# Fitting a nanobody to a bacterial MoaD/ThiS family protein

A histidine sits on a helix of this bacterial MoaD/ThiS family protein, with a glutamate about one turn before it and an aspartate one turn after. That helix and the nearby loops formed the site for a nanobody design, which a script altered step by step. Each replacement was made on the incumbent, the best design so far.

The target sequence: MNIAVEIAFSFKQKMDESYRNLDLPSDATVLEGLHLLADRFPVFRERVFDDTGSIRRNINALINGSNVQFREGLNTVLHAGDRLTVLPPVGGG

The starting nanobody: QVQLVESGGGLVQVGGSLRLSCVVSGSTLDGYPMGWYRQAPGKRREMVADIFSGGGTNYAGSVKGRFTISRDNAKKTSYLQMNNVKPEDTGVYYCRLATTRTYWGQGTQVTVSS

Structure prediction before any mutation:
Amino acid sequence: MNIAVEIAFSFKQKMDESYRNLDLPSDATVLEGLHLLADRFPVFRERVFDDTGSIRRNINALINGSNVQFREGLNTVLHAGDRLTVLPPVGGG
Amino acid sequence: QVQLVESGGGLVQVGGSLRLSCVVSGSTLDGYPMGWYRQAPGKRREMVADIFSGGGTNYAGSVKGRFTISRDNAKKTSYLQMNNVKPEDTGVYYCRLATTRTYWGQGTQVTVSS
Repeated sequence: MNIAVEIAFSFKQKMDESYRNLDLPSDATVLEGLHLLADRFPVFRERVFDDTGSIRRNINALINGSNVQFREGLNTVLHAGDRLTVLPPVGGG
Repeated sequence: QVQLVESGGGLVQVGGSLRLSCVVSGSTLDGYPMGWYRQAPGKRREMVADIFSGGGTNYAGSVKGRFTISRDNAKKTSYLQMNNVKPEDTGVYYCRLATTRTYWGQGTQVTVSS
């Protein structure tokens, strides 16, 4: 299934447009989407995951504008045509 | 405590087959992707295969058609079936479990000899 990806923070000019369309297996979760992005794009990994390999606590994810914290969190299932938005923490931490 | 233990590595002749296993303790596998990575001396660790919680798979181009990843959530185990192995497949193979954090096993050595 194909997911539209929107990343609302800047990277060191490296990520081309390929991140904007993520092809995931059916029933993949937001968590699985984040790991696939991090596996393909090292700059994304550095911004989203800390040096212990954990997702940074201040990273937000939206599905079609709705924050996943009000659903199943990072275990929320994605569907074809969804837009996944990855947001940075406010204030840069 | 989450622990990943790989087994099944060893010496294998070119063209041969080997099956790696990774047993997870301290976590369920439900909802989490697993993977196999490898590292040759002096090289970066590279992805070999991923398997998603729903069963979807992804492979490095160099192993497509030769390697098969699978999982058994009830046994908390991931498998990597390595067929038609080549010298470039030599390296330490690491199991990966990706929750909100990434966990790695200790690695199992695979050596392909002619």

All structures and outcomes here were predicted by computation, and none was checked in an experiment. Residues are numbered sequentially along each chain, without an antibody numbering scheme, and CDR1, CDR2 and CDR3 are the nanobody's three binding loops.

## Step 1: Proline 33 to lysine

With proline 33 changed to lysine in CDR1, recognition of the target was predicted to improve. The starting nanobody could not be placed reliably on the target, whereas this one settled with Lys33 in a salt bridge to the target's Asp39. A positive charge plausibly suited the acidic helix, though removing a rigid proline may also have mattered. This design became the incumbent.

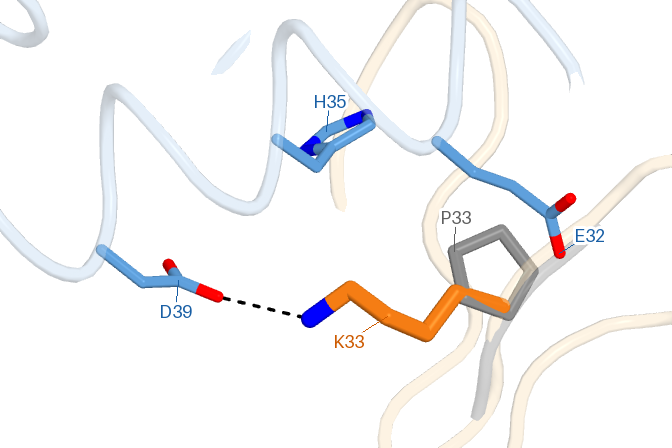
Proline 33 to lysine, with the old side chain in gray, the new one in orange and the target's Glu32, His35 and Asp39 in blue. These views use one predicted model apiece and draw its polar contacts as dashes; the text counts only contacts that most of the models share.

## Step 2: Aspartate 50 to glutamate

In the calculation, aspartate 50 to glutamate appeared to compromise binding. Asp50, in CDR2, already lay close to a like charge, the target's Asp39, and with glutamate no dependable binding arrangement emerged. The longer side chain may have pushed the two negative charges closer together. Asp50 stayed.

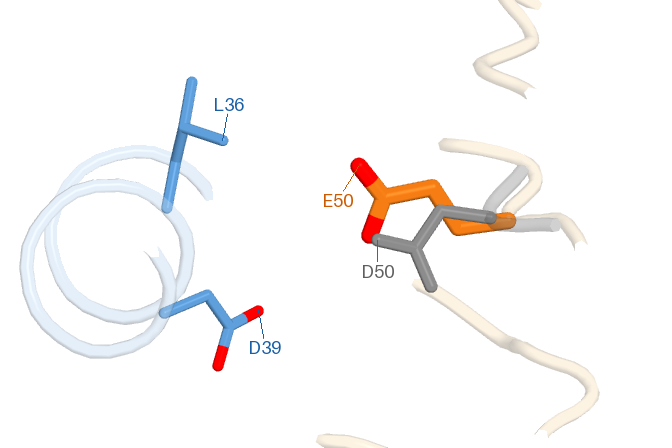
Aspartate 50 to glutamate, with the target's Leu36 and Asp39.

## Step 3: Serine 53 to asparagine

Serine 53 to asparagine, in CDR2, seemed to hurt predicted binding. Ser53 had hydrogen-bonded to the target's Glu32 through both backbone and side chain, but the variant's position on the target was uncertain. Perhaps the amide could not reproduce the geometry of the small hydroxyl. The replacement was dropped.

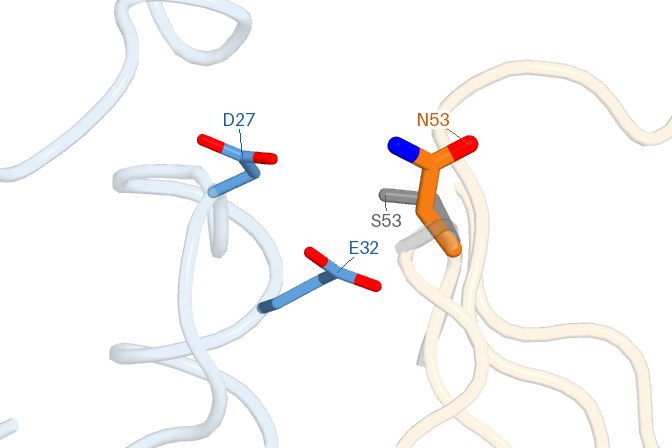
Serine 53 to asparagine, with the target's Asp27 and Glu32.

## Step 4: Glycine 31 to lysine

Carrying glycine 31 to lysine, the nanobody was expected to attach more firmly. Gly31, in CDR1, had only grazed the target's Thr29, Leu31 and Glu32, while lysine packed against the target's Asn75. No salt bridge appeared, so the benefit may have come from the reach of the long side chain. Lys31 joined Lys33 in the incumbent.

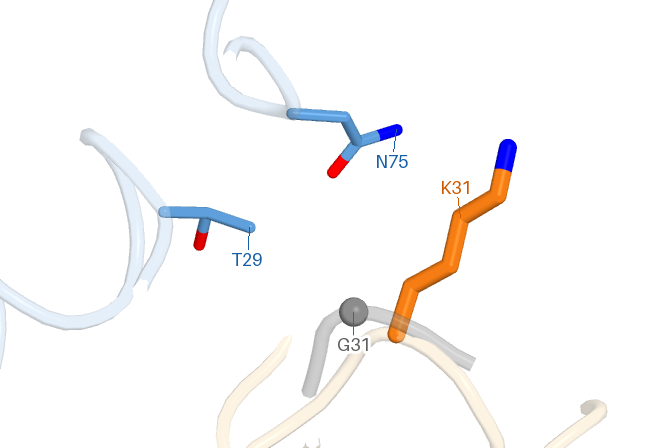
Glycine 31 to lysine, with the target's Thr29 and Asn75.

## Step 5: Serine 53 to asparagine and alanine 98 to glutamine

When serine 53 to asparagine was paired with alanine 98 to glutamine, predicted recognition deteriorated sharply. Ser53 had bonded to the target's Glu32, and Ala98, in CDR3, had rested against the target's His35. The variant found no reliable placement. Glutamine may have crowded the histidine, but asparagine had already done harm alone, so glutamine's share was unclear. Neither was kept.

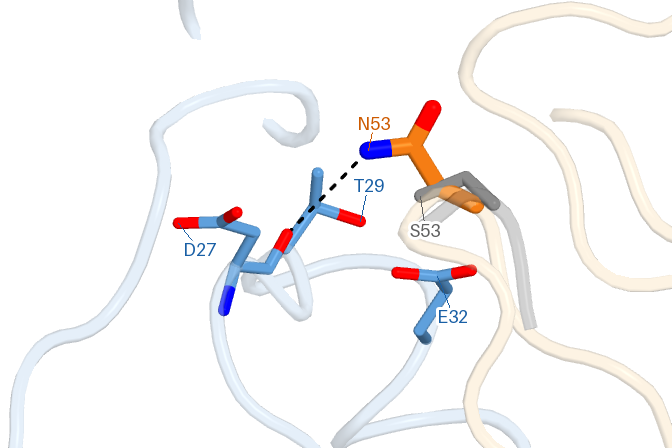
Serine 53 to asparagine, with the target's Asp27, Thr29 and Glu32.

## Step 6: Serine 53 to arginine

According to the model, serine 53 to arginine appeared to boost binding. Arginine kept the backbone hydrogen bond to the target's Glu32, packed against that residue and formed a new hydrogen bond to the backbone of the target's Asp27. Its long stem and hydrogen-donating tip apparently outweighed two losses: serine's side-chain bond, and a bond from the nanobody's Arg96 to the target's His35. Arg53 was carried forward.

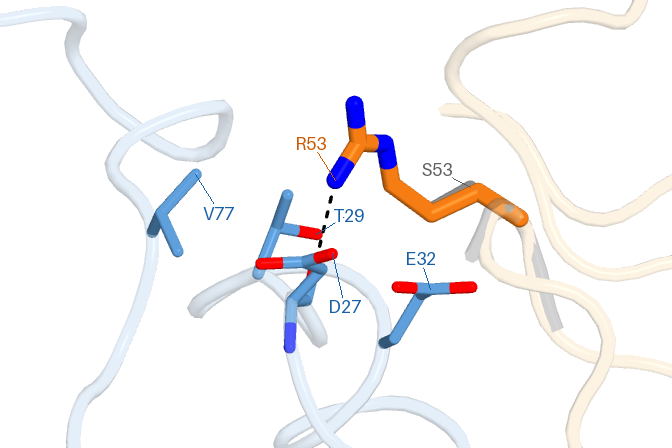
Serine 53 to arginine, with the target's Asp27, Thr29, Glu32 and Val77.

## Step 7: Threonine 100 to serine and threonine 102 to tyrosine

Threonine 100 to serine with threonine 102 to tyrosine seemed to hurt modelled binding badly. These CDR3 positions kept their backbone-to-backbone hydrogen bonds, to the target's Ile55 and Gly53 respectively, and the tyrosine lay against the target's His35, Arg45 and Gly53. The contacts did not explain the loss. Threonine's branched side chain favors an extended backbone, so either replacement might have unsettled the loop. Both threonines stayed.

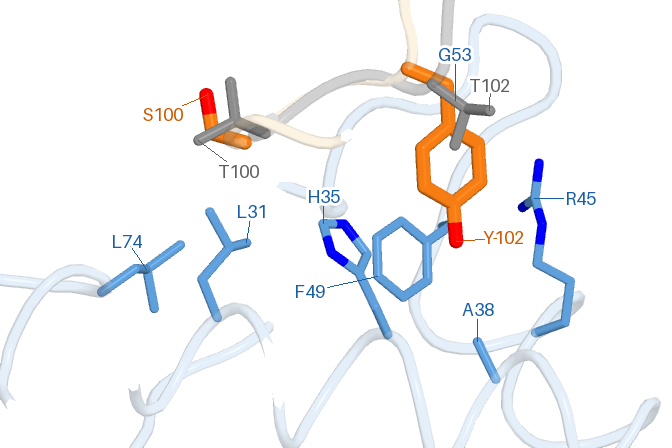
Threonine 102 to tyrosine and threonine 100 to serine, with target residues including Leu31, His35, Arg45 and Gly53.

## Step 8: Lysine 33 to leucine and arginine 101 to serine

Bearing lysine 33 to leucine and arginine 101 to serine, the nanobody was predicted to hold on more firmly. Leu33 gave up the salt bridge to the target's Asp39 and merely brushed its Glu32 and His35. In CDR3, Ser101 preserved arginine's packing against the target's Ser54 and added a hydrogen bond to it.

That bond was a plausible source of the gain, but neither replacement was tried alone. The Lys33 salt bridge was evidently dispensable in this combination. Both replacements entered the incumbent, alongside Lys31 and Arg53.

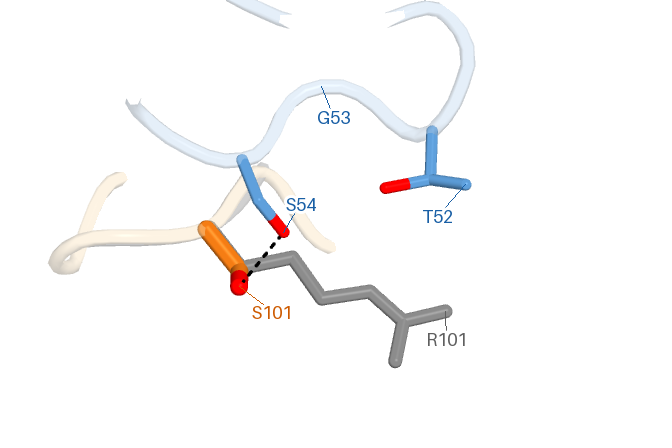
Arginine 101 to serine, with the target's Thr52, Gly53 and Ser54.

## Step 9: Arginine 53 to leucine and threonine 100 to glutamate

With arginine 53 changed to leucine and threonine 100 to glutamate, computed recognition fell steeply. Leu53 retained the backbone bond to the target's Glu32 but lost the packing there and the bond to the target's Asp27. Glu100 kept the backbone pairing with the target's Ile55, though its charge may have been unwelcome in so hydrophobic a neighborhood.

Elsewhere, the nanobody's Lys31 and Phe52 gained packing against the target's Asn75 and Ala28 respectively, while its Tyr32 came away from the target's Leu31. Either replacement could have caused the decline, and both were discarded.

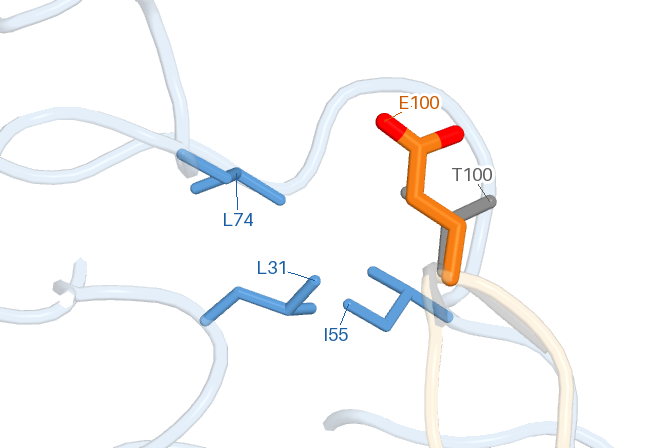
Threonine 100 to glutamate, with the target's Leu31, Ile55 and Leu74.

## Step 10: Threonine 99 to glutamine

In the prediction, threonine 99 to glutamine appeared to compromise binding severely. This CDR3 position kept its backbone hydrogen bond to the target's His35, and glutamine added packing against the target's Leu31 and a bond to its Asn75. The nanobody's Leu33 and Met47 also gained packing, and its Arg53 formed a salt bridge with the target's Glu32.

However, the nanobody's Tyr32 left the target's Leu31, its Ser101 lost the bond to the target's Ser54, and its Thr102 lost the backbone pairing with the target's Gly53. The larger side chain may have won its contacts by displacing the loop. Thr99 stayed.

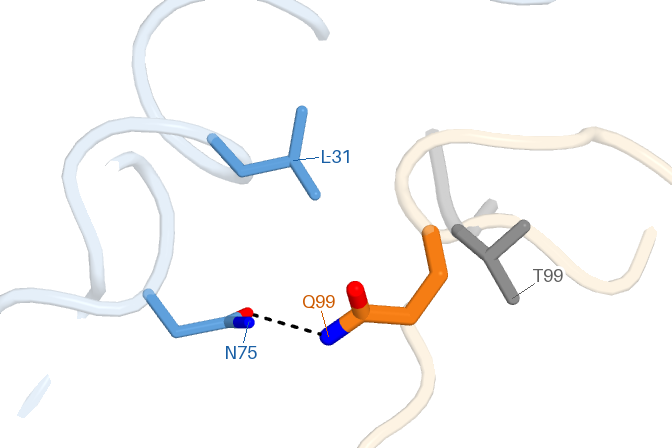
Threonine 99 to glutamine, with the target's Leu31 and Asn75.

## Step 11: Serine 101 to asparagine

Serine 101 to asparagine seemed to matter little for predicted binding. Asparagine kept the hydrogen bond to the target's Ser54 without serine's packing, which suggested that either small polar residue could serve here. The incumbent retained Ser101.

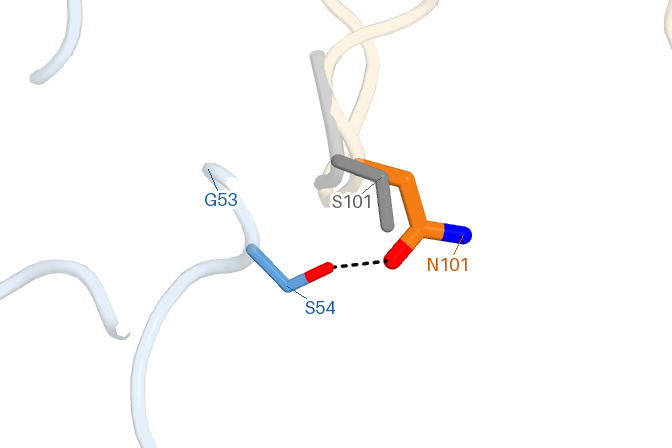
Serine 101 to asparagine, with the target's Gly53 and Ser54.

## Step 12: Threonine 99 to aspartate

Carrying threonine 99 to aspartate, the nanobody was expected to attach far less firmly. The backbone bond to the target's His35 survived, and the nanobody's Leu33 and Arg53 gained packing. Yet its Tyr32 again lost the target's Leu31, and its Thr102 lost the backbone pairing with the target's Gly53. A charged group near that leucine may have been costly to shield from water. The replacement was dropped.

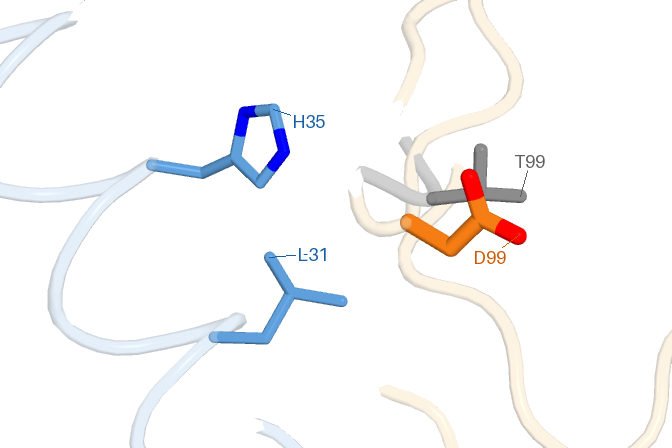
Threonine 99 to aspartate, with the target's Leu31 and His35.

## Step 13: Arginine 53 to histidine and threonine 102 to histidine

Once arginine 53 and threonine 102 were both changed to histidine, modelled recognition deteriorated greatly. His53 maintained the contacts with the target's Glu32 but made no bond to its Asp27. His102 traded threonine's bonds and packing at the target's Gly53 for a bond and packing at its His35. The nanobody's Tyr32 also lost its packing. The damage could have come from either loop, and the incumbent stood.

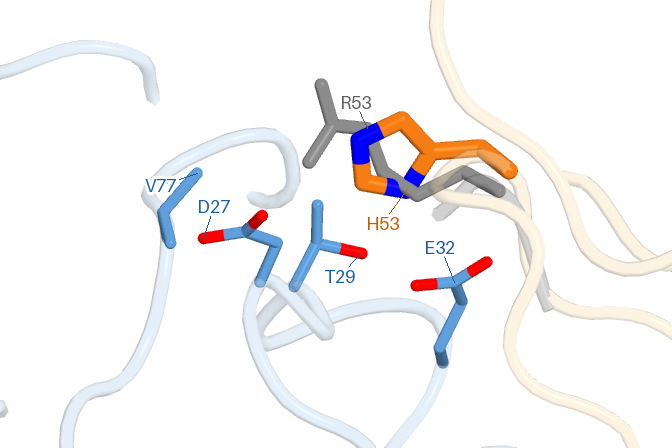
Arginine 53 to histidine, with the target's Asp27, Thr29, Glu32 and Val77.

## Step 14: Lysine 31 to asparagine

As computed, lysine 31 to asparagine appeared to weaken binding considerably. In this incumbent, Lys31 made only glancing contact with the target's Thr29 and Asn75, whereas asparagine packed against and hydrogen-bonded to both. The nanobody's Arg53 also gained packing on that threonine, but its Tyr32 parted from the target's Leu31. The new polar bonds may not have repaid the loss of hydrophobic contact, or of a positive charge near an acidic site. Lys31 stayed.

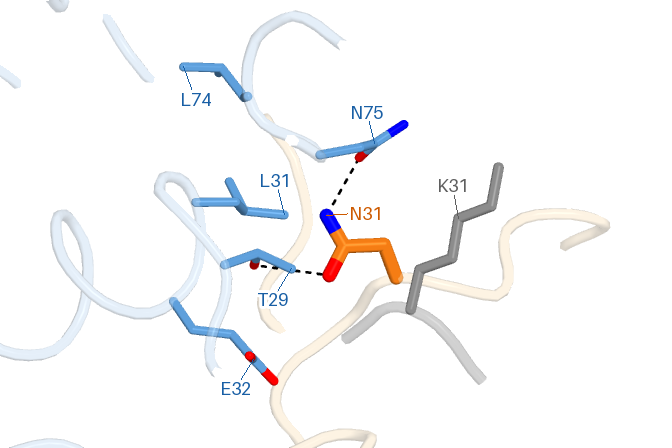
Lysine 31 to asparagine, with target residues including Thr29, Leu31 and Asn75.

## Step 15: Phenylalanine 52 to leucine

Phenylalanine 52 to leucine seemed to do great harm to predicted binding. The CDR2 ring had nestled against the target's Leu24, Pro25 and Glu32, and without it the nanobody could not be positioned with confidence. Leucine is also hydrophobic, but it probably could not cover this patch as a broad, flat ring did. Phe52 was retained.

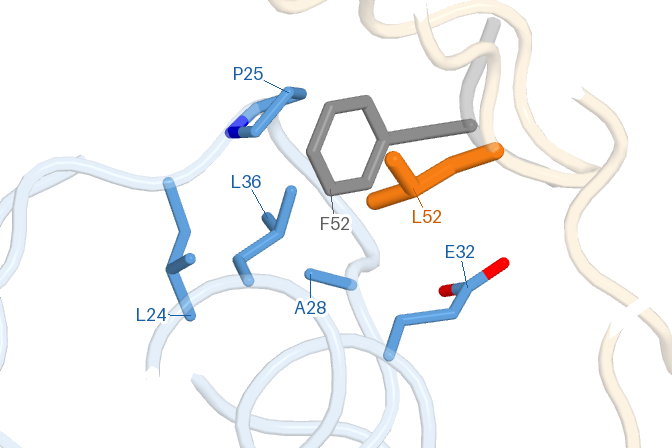
Phenylalanine 52 to leucine, with target residues including Leu24, Pro25 and Glu32.

## Step 16: Threonine 102 to alanine

With threonine 102 changed to alanine, the nanobody was predicted to grip much less firmly. Alanine still lay against the target's Gly53, but both the side-chain and backbone hydrogen bonds to it vanished. New packing by the nanobody's Leu33 and Arg53, and a restored bond from its Arg96 to the target's His35, did not compensate. Threonine's hydroxyl and branched shape likely helped align the two backbones. Thr102 stayed.

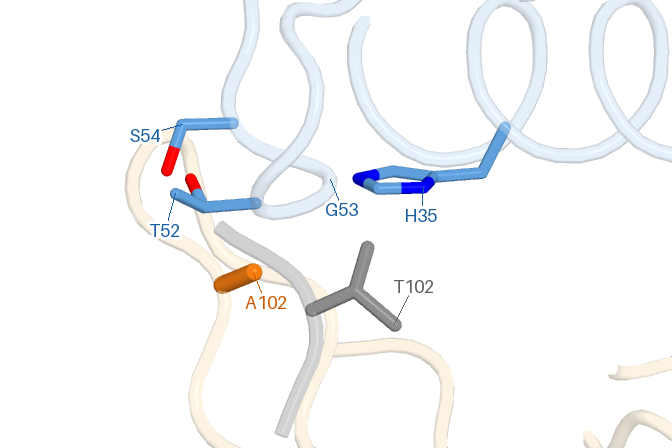
Threonine 102 to alanine, with the target's His35, Thr52, Gly53 and Ser54.

## Step 17: Threonine 99 to serine

When threonine 99 was changed to serine, predicted recognition became far worse. The backbone bond to the target's His35 remained, and the nanobody's Arg53 gained packing against the target's Asp27 and Thr29, so the contacts offered no explanation. Serine, glutamine and aspartate all lack threonine's branch next to the backbone, which may have helped shape CDR3. The incumbent was unchanged.

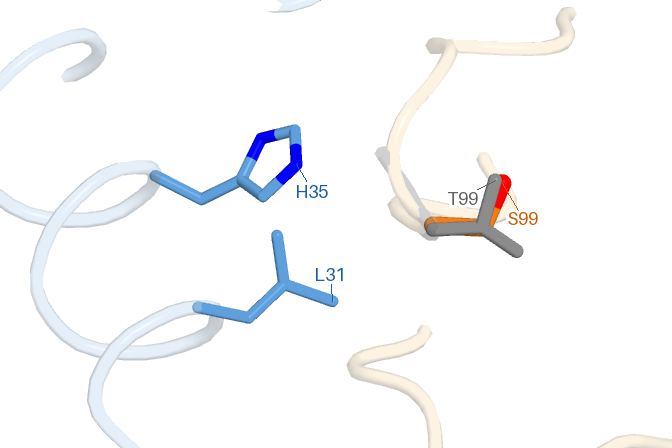
Threonine 99 to serine, with the target's Leu31 and His35.

## The resulting design

The best design overall came from step 8 and carried glycine 31 to lysine, proline 33 to leucine, serine 53 to arginine and arginine 101 to serine. It was predicted to bind far better than the starting nanobody, with a confidently modelled interface.

Its sequence: QVQLVESGGGLVQVGGSLRLSCVVSGSTLDKYLMGWYRQAPGKRREMVADIFRGGGTNYAGSVKGRFTISRDNAKKTSYLQMNNVKPEDTGVYYCRLATTSTYWGQGTQVTVSS

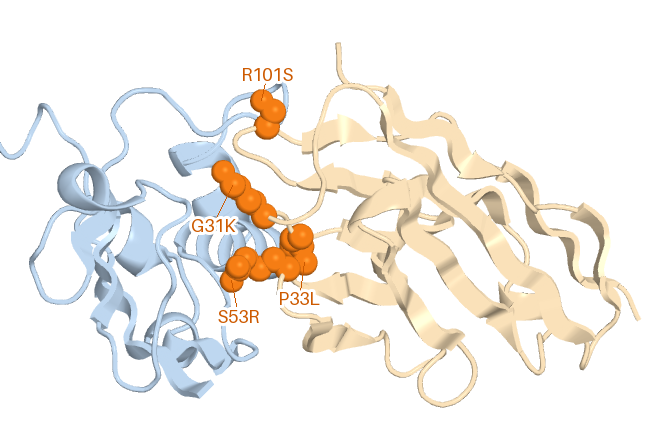
The whole final complex, with the target in pale blue, the nanobody in pale orange and the side chains that differ from the start as orange spheres.

## What this target wants from a binder

In CDR3, the predictions favored small side chains and backbone hydrogen bonds. The nanobody's Ala98 and Thr99 met the target's His35, while its Thr100, Ser101 and Thr102 ran along the target's Ile55, Ser54 and Gly53. Threonine was preferred at 99 and 102, and 101 accepted serine or asparagine. Ala98 and Thr100 were replaced only in pairs, so the case for them was weaker. The nanobody's Arg96, never varied, supplied a salt bridge to the target's Asp39 despite lying near the target's Arg45.

In CDR2, the predictions favored an aromatic ring at 52 and an arginine at 53 that reached the backbone of the target's Asp27. In CDR1, they favored lysine at 31, accommodated leucine at 33, and favored keeping Tyr32 against the target's Leu31.

The changes to avoid, by these predictions, were a longer acid at nanobody position 50, asparagine at 31 or 53, and replacing the CDR3 threonines, whether with larger or smaller residues. Extra contacts were a poor guide on their own: every variant that lost the packing of the nanobody's Tyr32 or the backbone pairing of its Thr102 was predicted to bind far worse, whatever it gained elsewhere.